Engineer: A tryptophan sits on a strand of this site, among charged and polar neighbors. The target is a DUF2808 domain-containing protein from Acaryochloris: MTTEVKSGVAMAVKARIFGSLVASLAAFVPSATQAVQLADGTVHFVGVPRLLQARTTNKDAGDFGATYYFTLSVPDDAGEPLQRVMFEQREGLNRVKFLPQRTRAFADQRRRQPVIPSDVQIDEQGRVSVWFDPPIAPGETLVVGLRPRRNPYTDGVYLFGVTAFPAGEKSQGQFLGFGRLHFYDNFRFHSAW

The starting antibody Fv, with heavy (HC) and light (LC) chains each numbered sequentially, is: VH: QVQLQQSGTELMRPGASVKISCKAFGYDINYSAMNWMKQRPGQGLDWIGYIEPQVDTITNNRKFKGKATLTVDRSSSTAYMELSSLTSEDSAVYYCARQDPTRLIDDYWGQGTLVTVSA VL: DIVLTQSPTYLAVSLGQRATISCRASESVDLLGISKLHWYQQKPGQPPKLLIYRASNLESGIPARFSGSGSRTDFTLTINPVETDDVATYYCQQSLNLKSTFGSGTKLEIK

Analyst: Every structure and outcome here is computed, with nothing measured in a lab. Each step is compared with the parent sequence, the best design so far.

Engineer: Is HC V55→L + LC L31→D + LC L98→I tolerated without loss of affinity?

Analyst: No, predicted affinity falls sharply. In the parent, HC V55 in CDR-H2 rests against target M86 and F165, LC L31 against Q101, D119 and V120, and LC L98 against Q121 and D123. The variant has no reliable placement. Aspartate beside target D119 may be repelled, but no substitution is isolated.

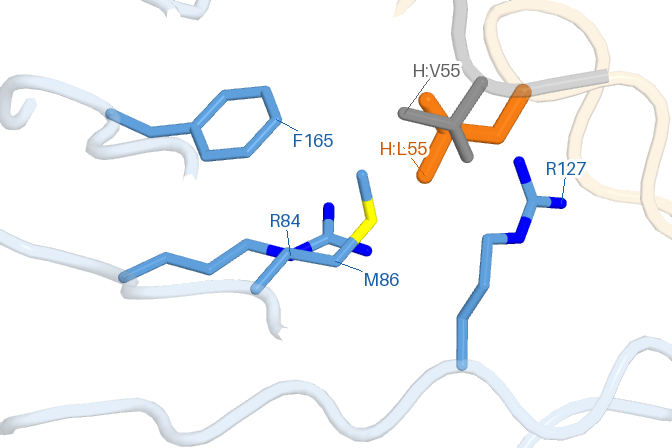
HC V55→L near target M86 and F165, with the old side chain gray, the new one orange and target residues blue. Dashes in these pictures mark polar contacts in a single prediction; the text counts only contacts that most of the models share.

Engineer: Does HC Y31→E + HC R98→Y + LC L32→S make a better or worse binder?

Analyst: A much worse one, by prediction. HC Y31 in CDR-H1 lies against target T42, K170 and Q172, HC R98 pairs with E169, and LC L32 covers Q101 and P117. Removing a ring, a positive charge and a hydrophobic contact together leaves the binding mode uncertain.

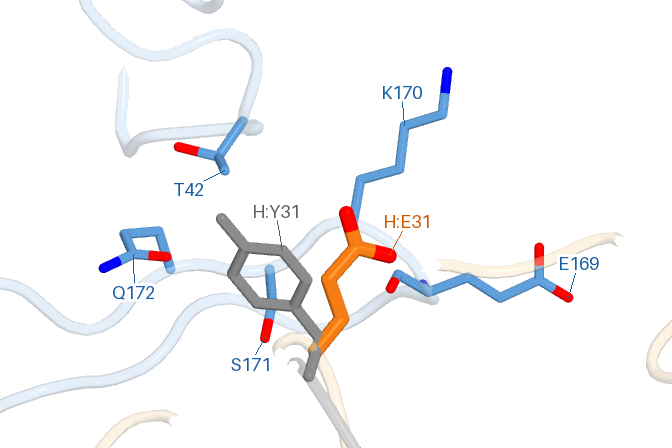
HC Y31→E near target T42, K170 and Q172.

Engineer: Good or bad for binding: HC I58→W + LC L31→F + LC L32→I?

Analyst: Very bad, as modelled. HC I58 only grazes target E124, while both CDR-L1 leucines meet Q101. No dependable complex emerges. All three stay hydrophobic, so size or shape may be the problem.

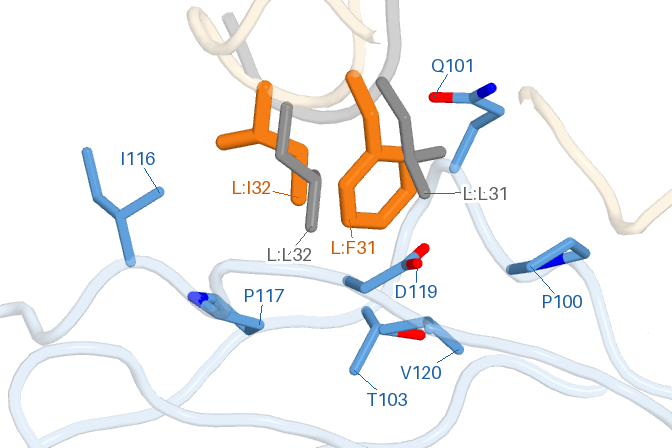
LC L31→F + LC L32→I near target Q101, P117 and V120.

Engineer: Does HC Y27→P + HC Y50→E + LC L32→I make it stick better?

Analyst: No, predicted binding is far worse. The tyrosines only brush target E169 and Q121, respectively, yet the variant cannot be placed confidently. They may support the loops, or LC L32→I, shared with the previous step, may be responsible.

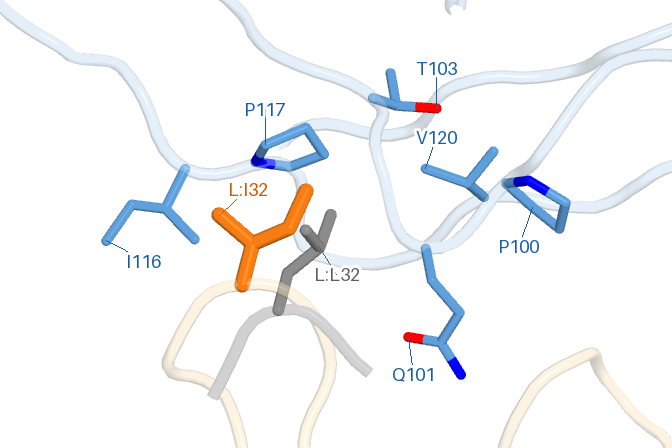
LC L32→I near target Q101 and P117.

Engineer: Is HC Y27→S + HC L104→F an improvement on the parent sequence?

Analyst: No, a predicted step backward. HC S27 loses the faint touch on target E169. In CDR-H3, F104 keeps leucine's contacts with target D119 and W131 and adds Q121, so contacts alone don't explain the decline.

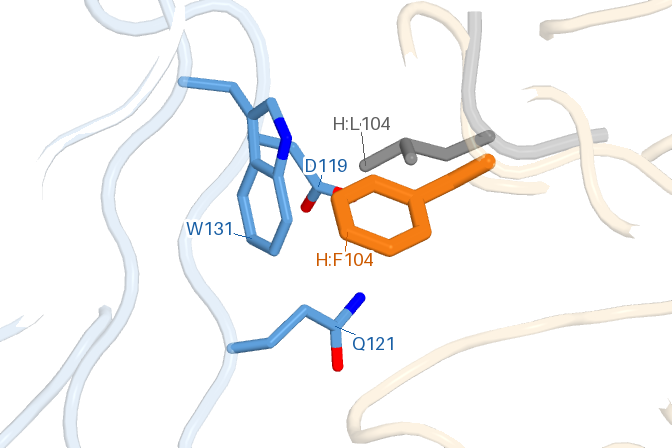
HC L104→F near target D119, Q121 and W131.

Engineer: Is binding worse or better with HC T102→P?

Analyst: Better, in the prediction, and it carries forward. This CDR-H3 threonine hydrogen-bonds to target Q83, whereas proline only skims Q83 and D133. Since a bond is lost, the gain may come from proline holding the loop in a suitable shape.

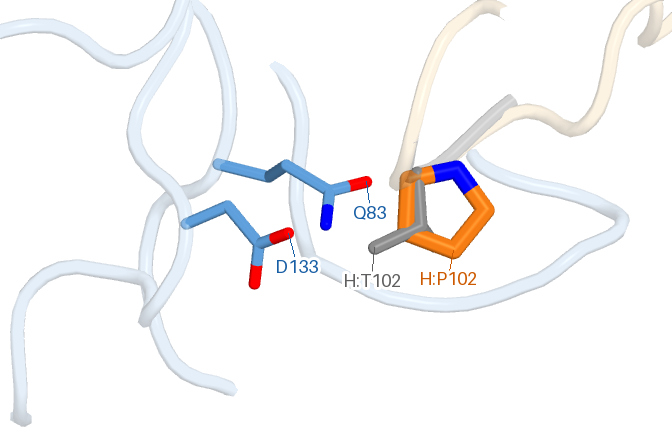
HC T102→P near target Q83 and D133.

Engineer: Is HC L104→Y tolerated?

Analyst: No, expected affinity drops steeply. Tyrosine keeps target W131 but loses D119. LC L32 also leaves target Q101, and LC R54 loses its salt bridge to D133. The larger ring plausibly displaces the neighboring light chain.

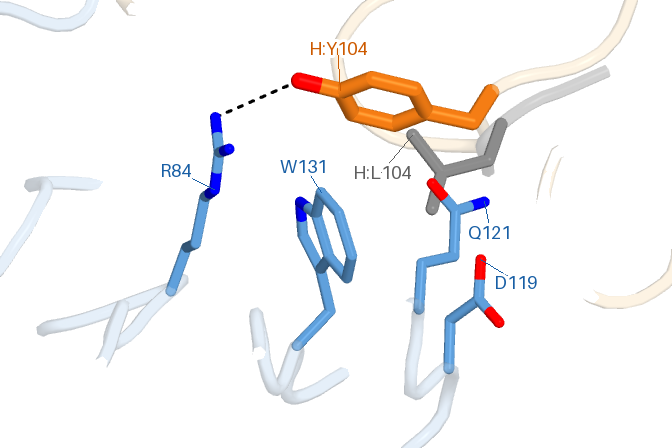
HC L104→Y near target D119 and W131.

Engineer: Better or worse binder with HC Y50→R + LC L32→S + LC L98→K?

Analyst: A worse one, as computed. HC R50 still just brushes target Q121. LC S32 trades target Q101 and P117 for I116, and LC K98 trades Q121 and D123 for I122. Despite new contacts elsewhere, HC Q54 loses hydrogen bonds to target Q172 and G173, suggesting the whole interface shifts.

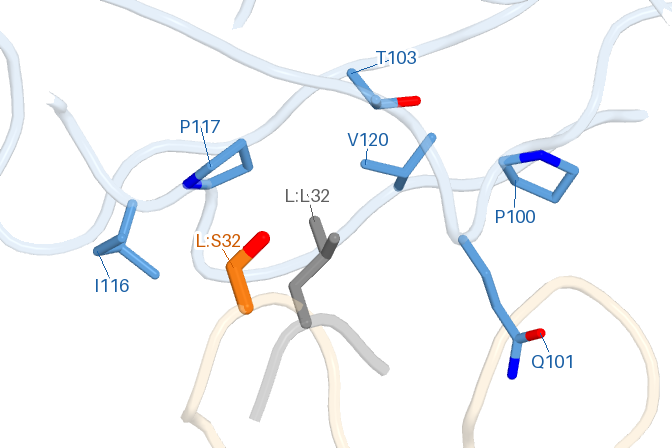
LC L32→S near target Q101, I116 and P117.

Engineer: Good or bad: HC T57→I + LC L96→E?

Analyst: Good for predicted binding, and both join the parent sequence. HC I57 in CDR-H2 gives up threonine's hydrogen bonds to target D123 and R127 but still leans on D123. LC position 96 has no lasting target contact either way. Those bonds appear dispensable, though neither substitution can be credited alone.

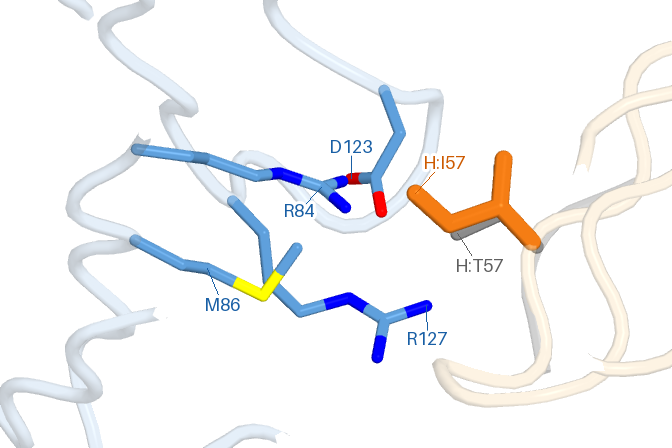
HC T57→I near target D123 and R127.

Engineer: Does HC P102→R + HC L104→P + LC S100→I tighten binding?

Analyst: No, modelled binding weakens. HC R102 reaches target Q83, G168 and E169, HC P104 adds Q121 to leucine's contacts, and LC position 100 stays clear. But HC D28 leaves target K170, LC L31 leaves D119, and LC K36 loses its bond to the S118 backbone. Moving the proline may reshape CDR-H3 at its neighbors' expense.

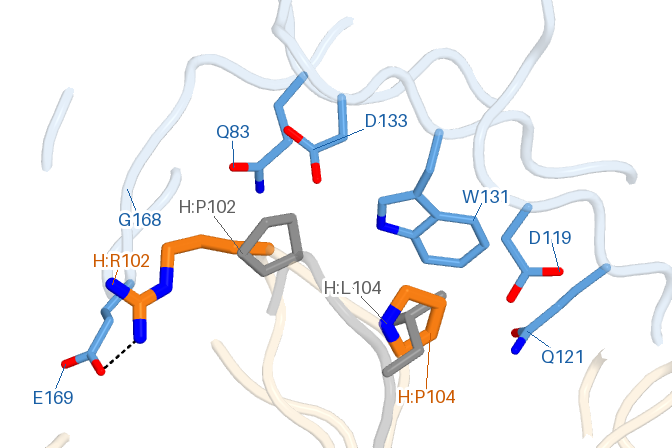
HC P102→R + HC L104→P near target Q83, W131 and E169.

Engineer: Does LC N97→P improve on the parent sequence?

Analyst: No, it is a predicted setback. This CDR-L3 asparagine hydrogen-bonds to the backbone of target I122. Proline cannot donate a hydrogen bond and lies against V120 and Q121 instead, while LC K36 loosens from target S118 and D119. The asparagine probably anchors the loop along this strand.

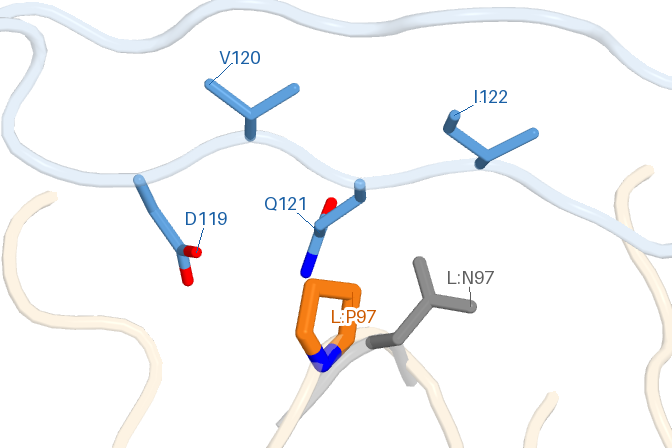
LC N97→P near target V120, Q121 and I122.

Engineer: Worse or better with HC Y27→I + HC D100→S + LC K36→R?

Analyst: Better, as modelled, and all three are kept. LC R36 in CDR-L1 retains the salt bridge to target D119, without lysine's packing there or its bond to S118. Neither new HC residue steadily touches the target, but HC P101 now meets target W131. Removing aspartate might ease repulsion from this acidic surface, though the contributions are inseparable.

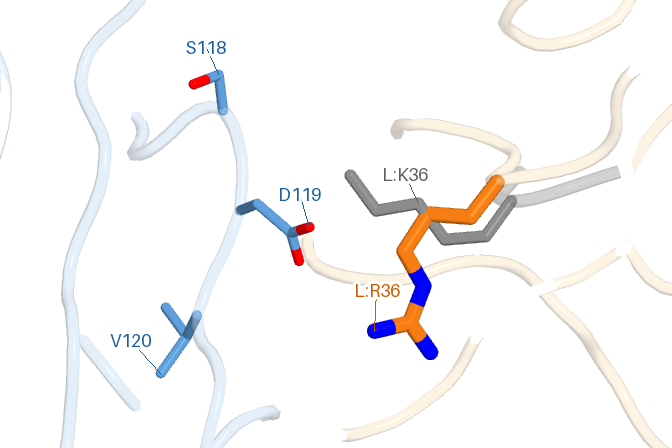
LC K36→R near target S118 and D119.

Engineer: Is affinity preserved with HC L104→D?

Analyst: No, predicted affinity is lower. Aspartate loses target W131 and hardly reaches D119. It likely gives up hydrophobic packing while bringing like charges together.

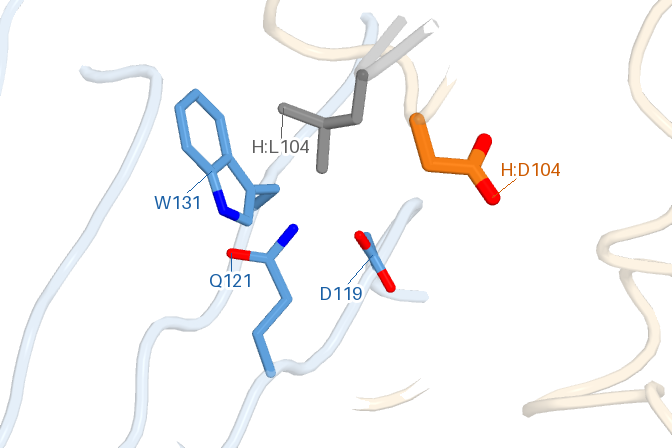
HC L104→D near target D119 and W131.

Engineer: What kind of binder does HC Y31→D + HC E52→A make?

Analyst: A far worse one by prediction, with no trustworthy arrangement. It removes both the ring against target T42, K170 and Q172 and the CDR-H2 salt bridge to target R84. Either loss could be decisive.

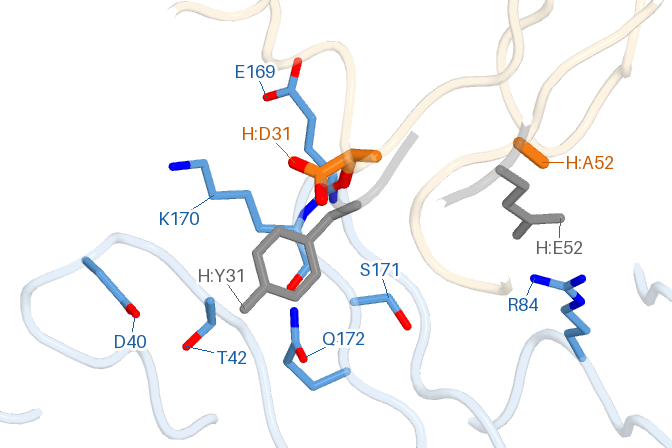
HC Y31→D + HC E52→A near target R84, K170 and Q172.

Engineer: Good or bad: HC Y31→F + HC R98→K?

Analyst: Neither. Predicted binding is comparable, and the parent sequence stays. HC F31 loses the hydrogen bond to target Q172 but keeps the packing and adds S171. HC K98 drops the salt bridge to target E169. The ring seems to matter more than either polar link.

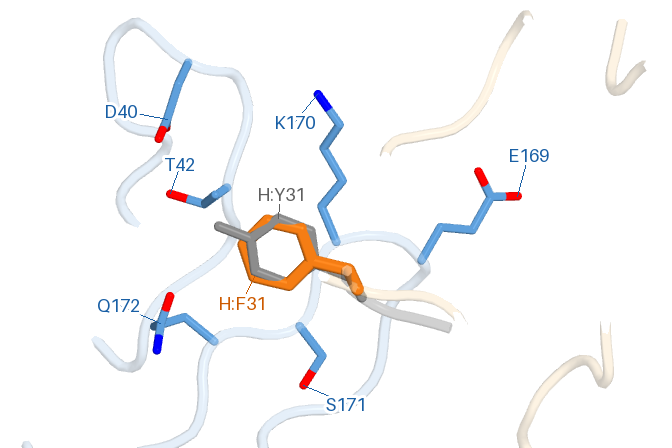
HC Y31→F near target T42, K170, S171 and Q172.

Engineer: Does HC Q54→M + HC P102→L + LC R54→P bind more tightly?

Analyst: No, computed binding is much poorer, and the placement is unresolved. HC Q54 hydrogen-bonds to target Q172 and the S171 and G173 backbone, which methionine cannot reproduce. HC P102, by now nestled against target Q83 and D133, also goes, as does the LC R54 salt bridge to D133. The blame cannot be divided.

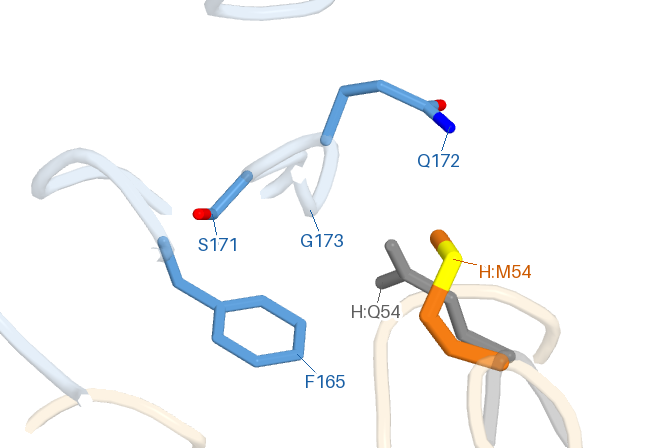
HC Q54→M near target S171, Q172 and G173.

Engineer: Which design is best overall?

Analyst: The one carrying HC Y27→I + HC T57→I + HC D100→S + HC T102→P + LC K36→R + LC L96→E. It has a confidently modelled interface and is predicted to bind far better than the start: VH: QVQLQQSGTELMRPGASVKISCKAFGIDINYSAMNWMKQRPGQGLDWIGYIEPQVDIITNNRKFKGKATLTVDRSSSTAYMELSSLTSEDSAVYYCARQSPPRLIDDYWGQGTLVTVSA VL: DIVLTQSPTYLAVSLGQRATISCRASESVDLLGISRLHWYQQKPGQPPKLLIYRASNLESGIPARFSGSGSRTDFTLTINPVETDDVATYYCQQSENLKSTFGSGTKLEIK

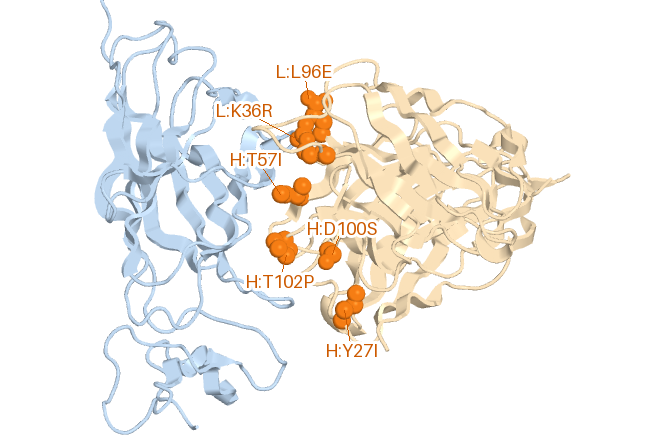
The final complex, with the target pale blue, the binder pale orange and side chains that differ from the start as orange spheres.

Engineer: What does this target want from a binder?

Analyst: The predictions favor leucine at HC 104 against target W131, proline at HC 102 beside Q83, and asparagine at LC 97 bonding to the I122 backbone. With less certainty, since these change only in combination, they favor a ring at HC 31, glutamine at HC 54 and leucines at LC 31, 32 and 98. The best design also holds HC V55 against target M86 and F165, and pairs HC E52 with target R84, LC R36 with D119, and LC R54 with D133.

They disfavor tyrosine or aspartate at HC 104 and proline at LC 97, and probably acids at HC 31 or LC 31. Extra contacts at one position are no guarantee of better predicted binding, especially when others are lost elsewhere.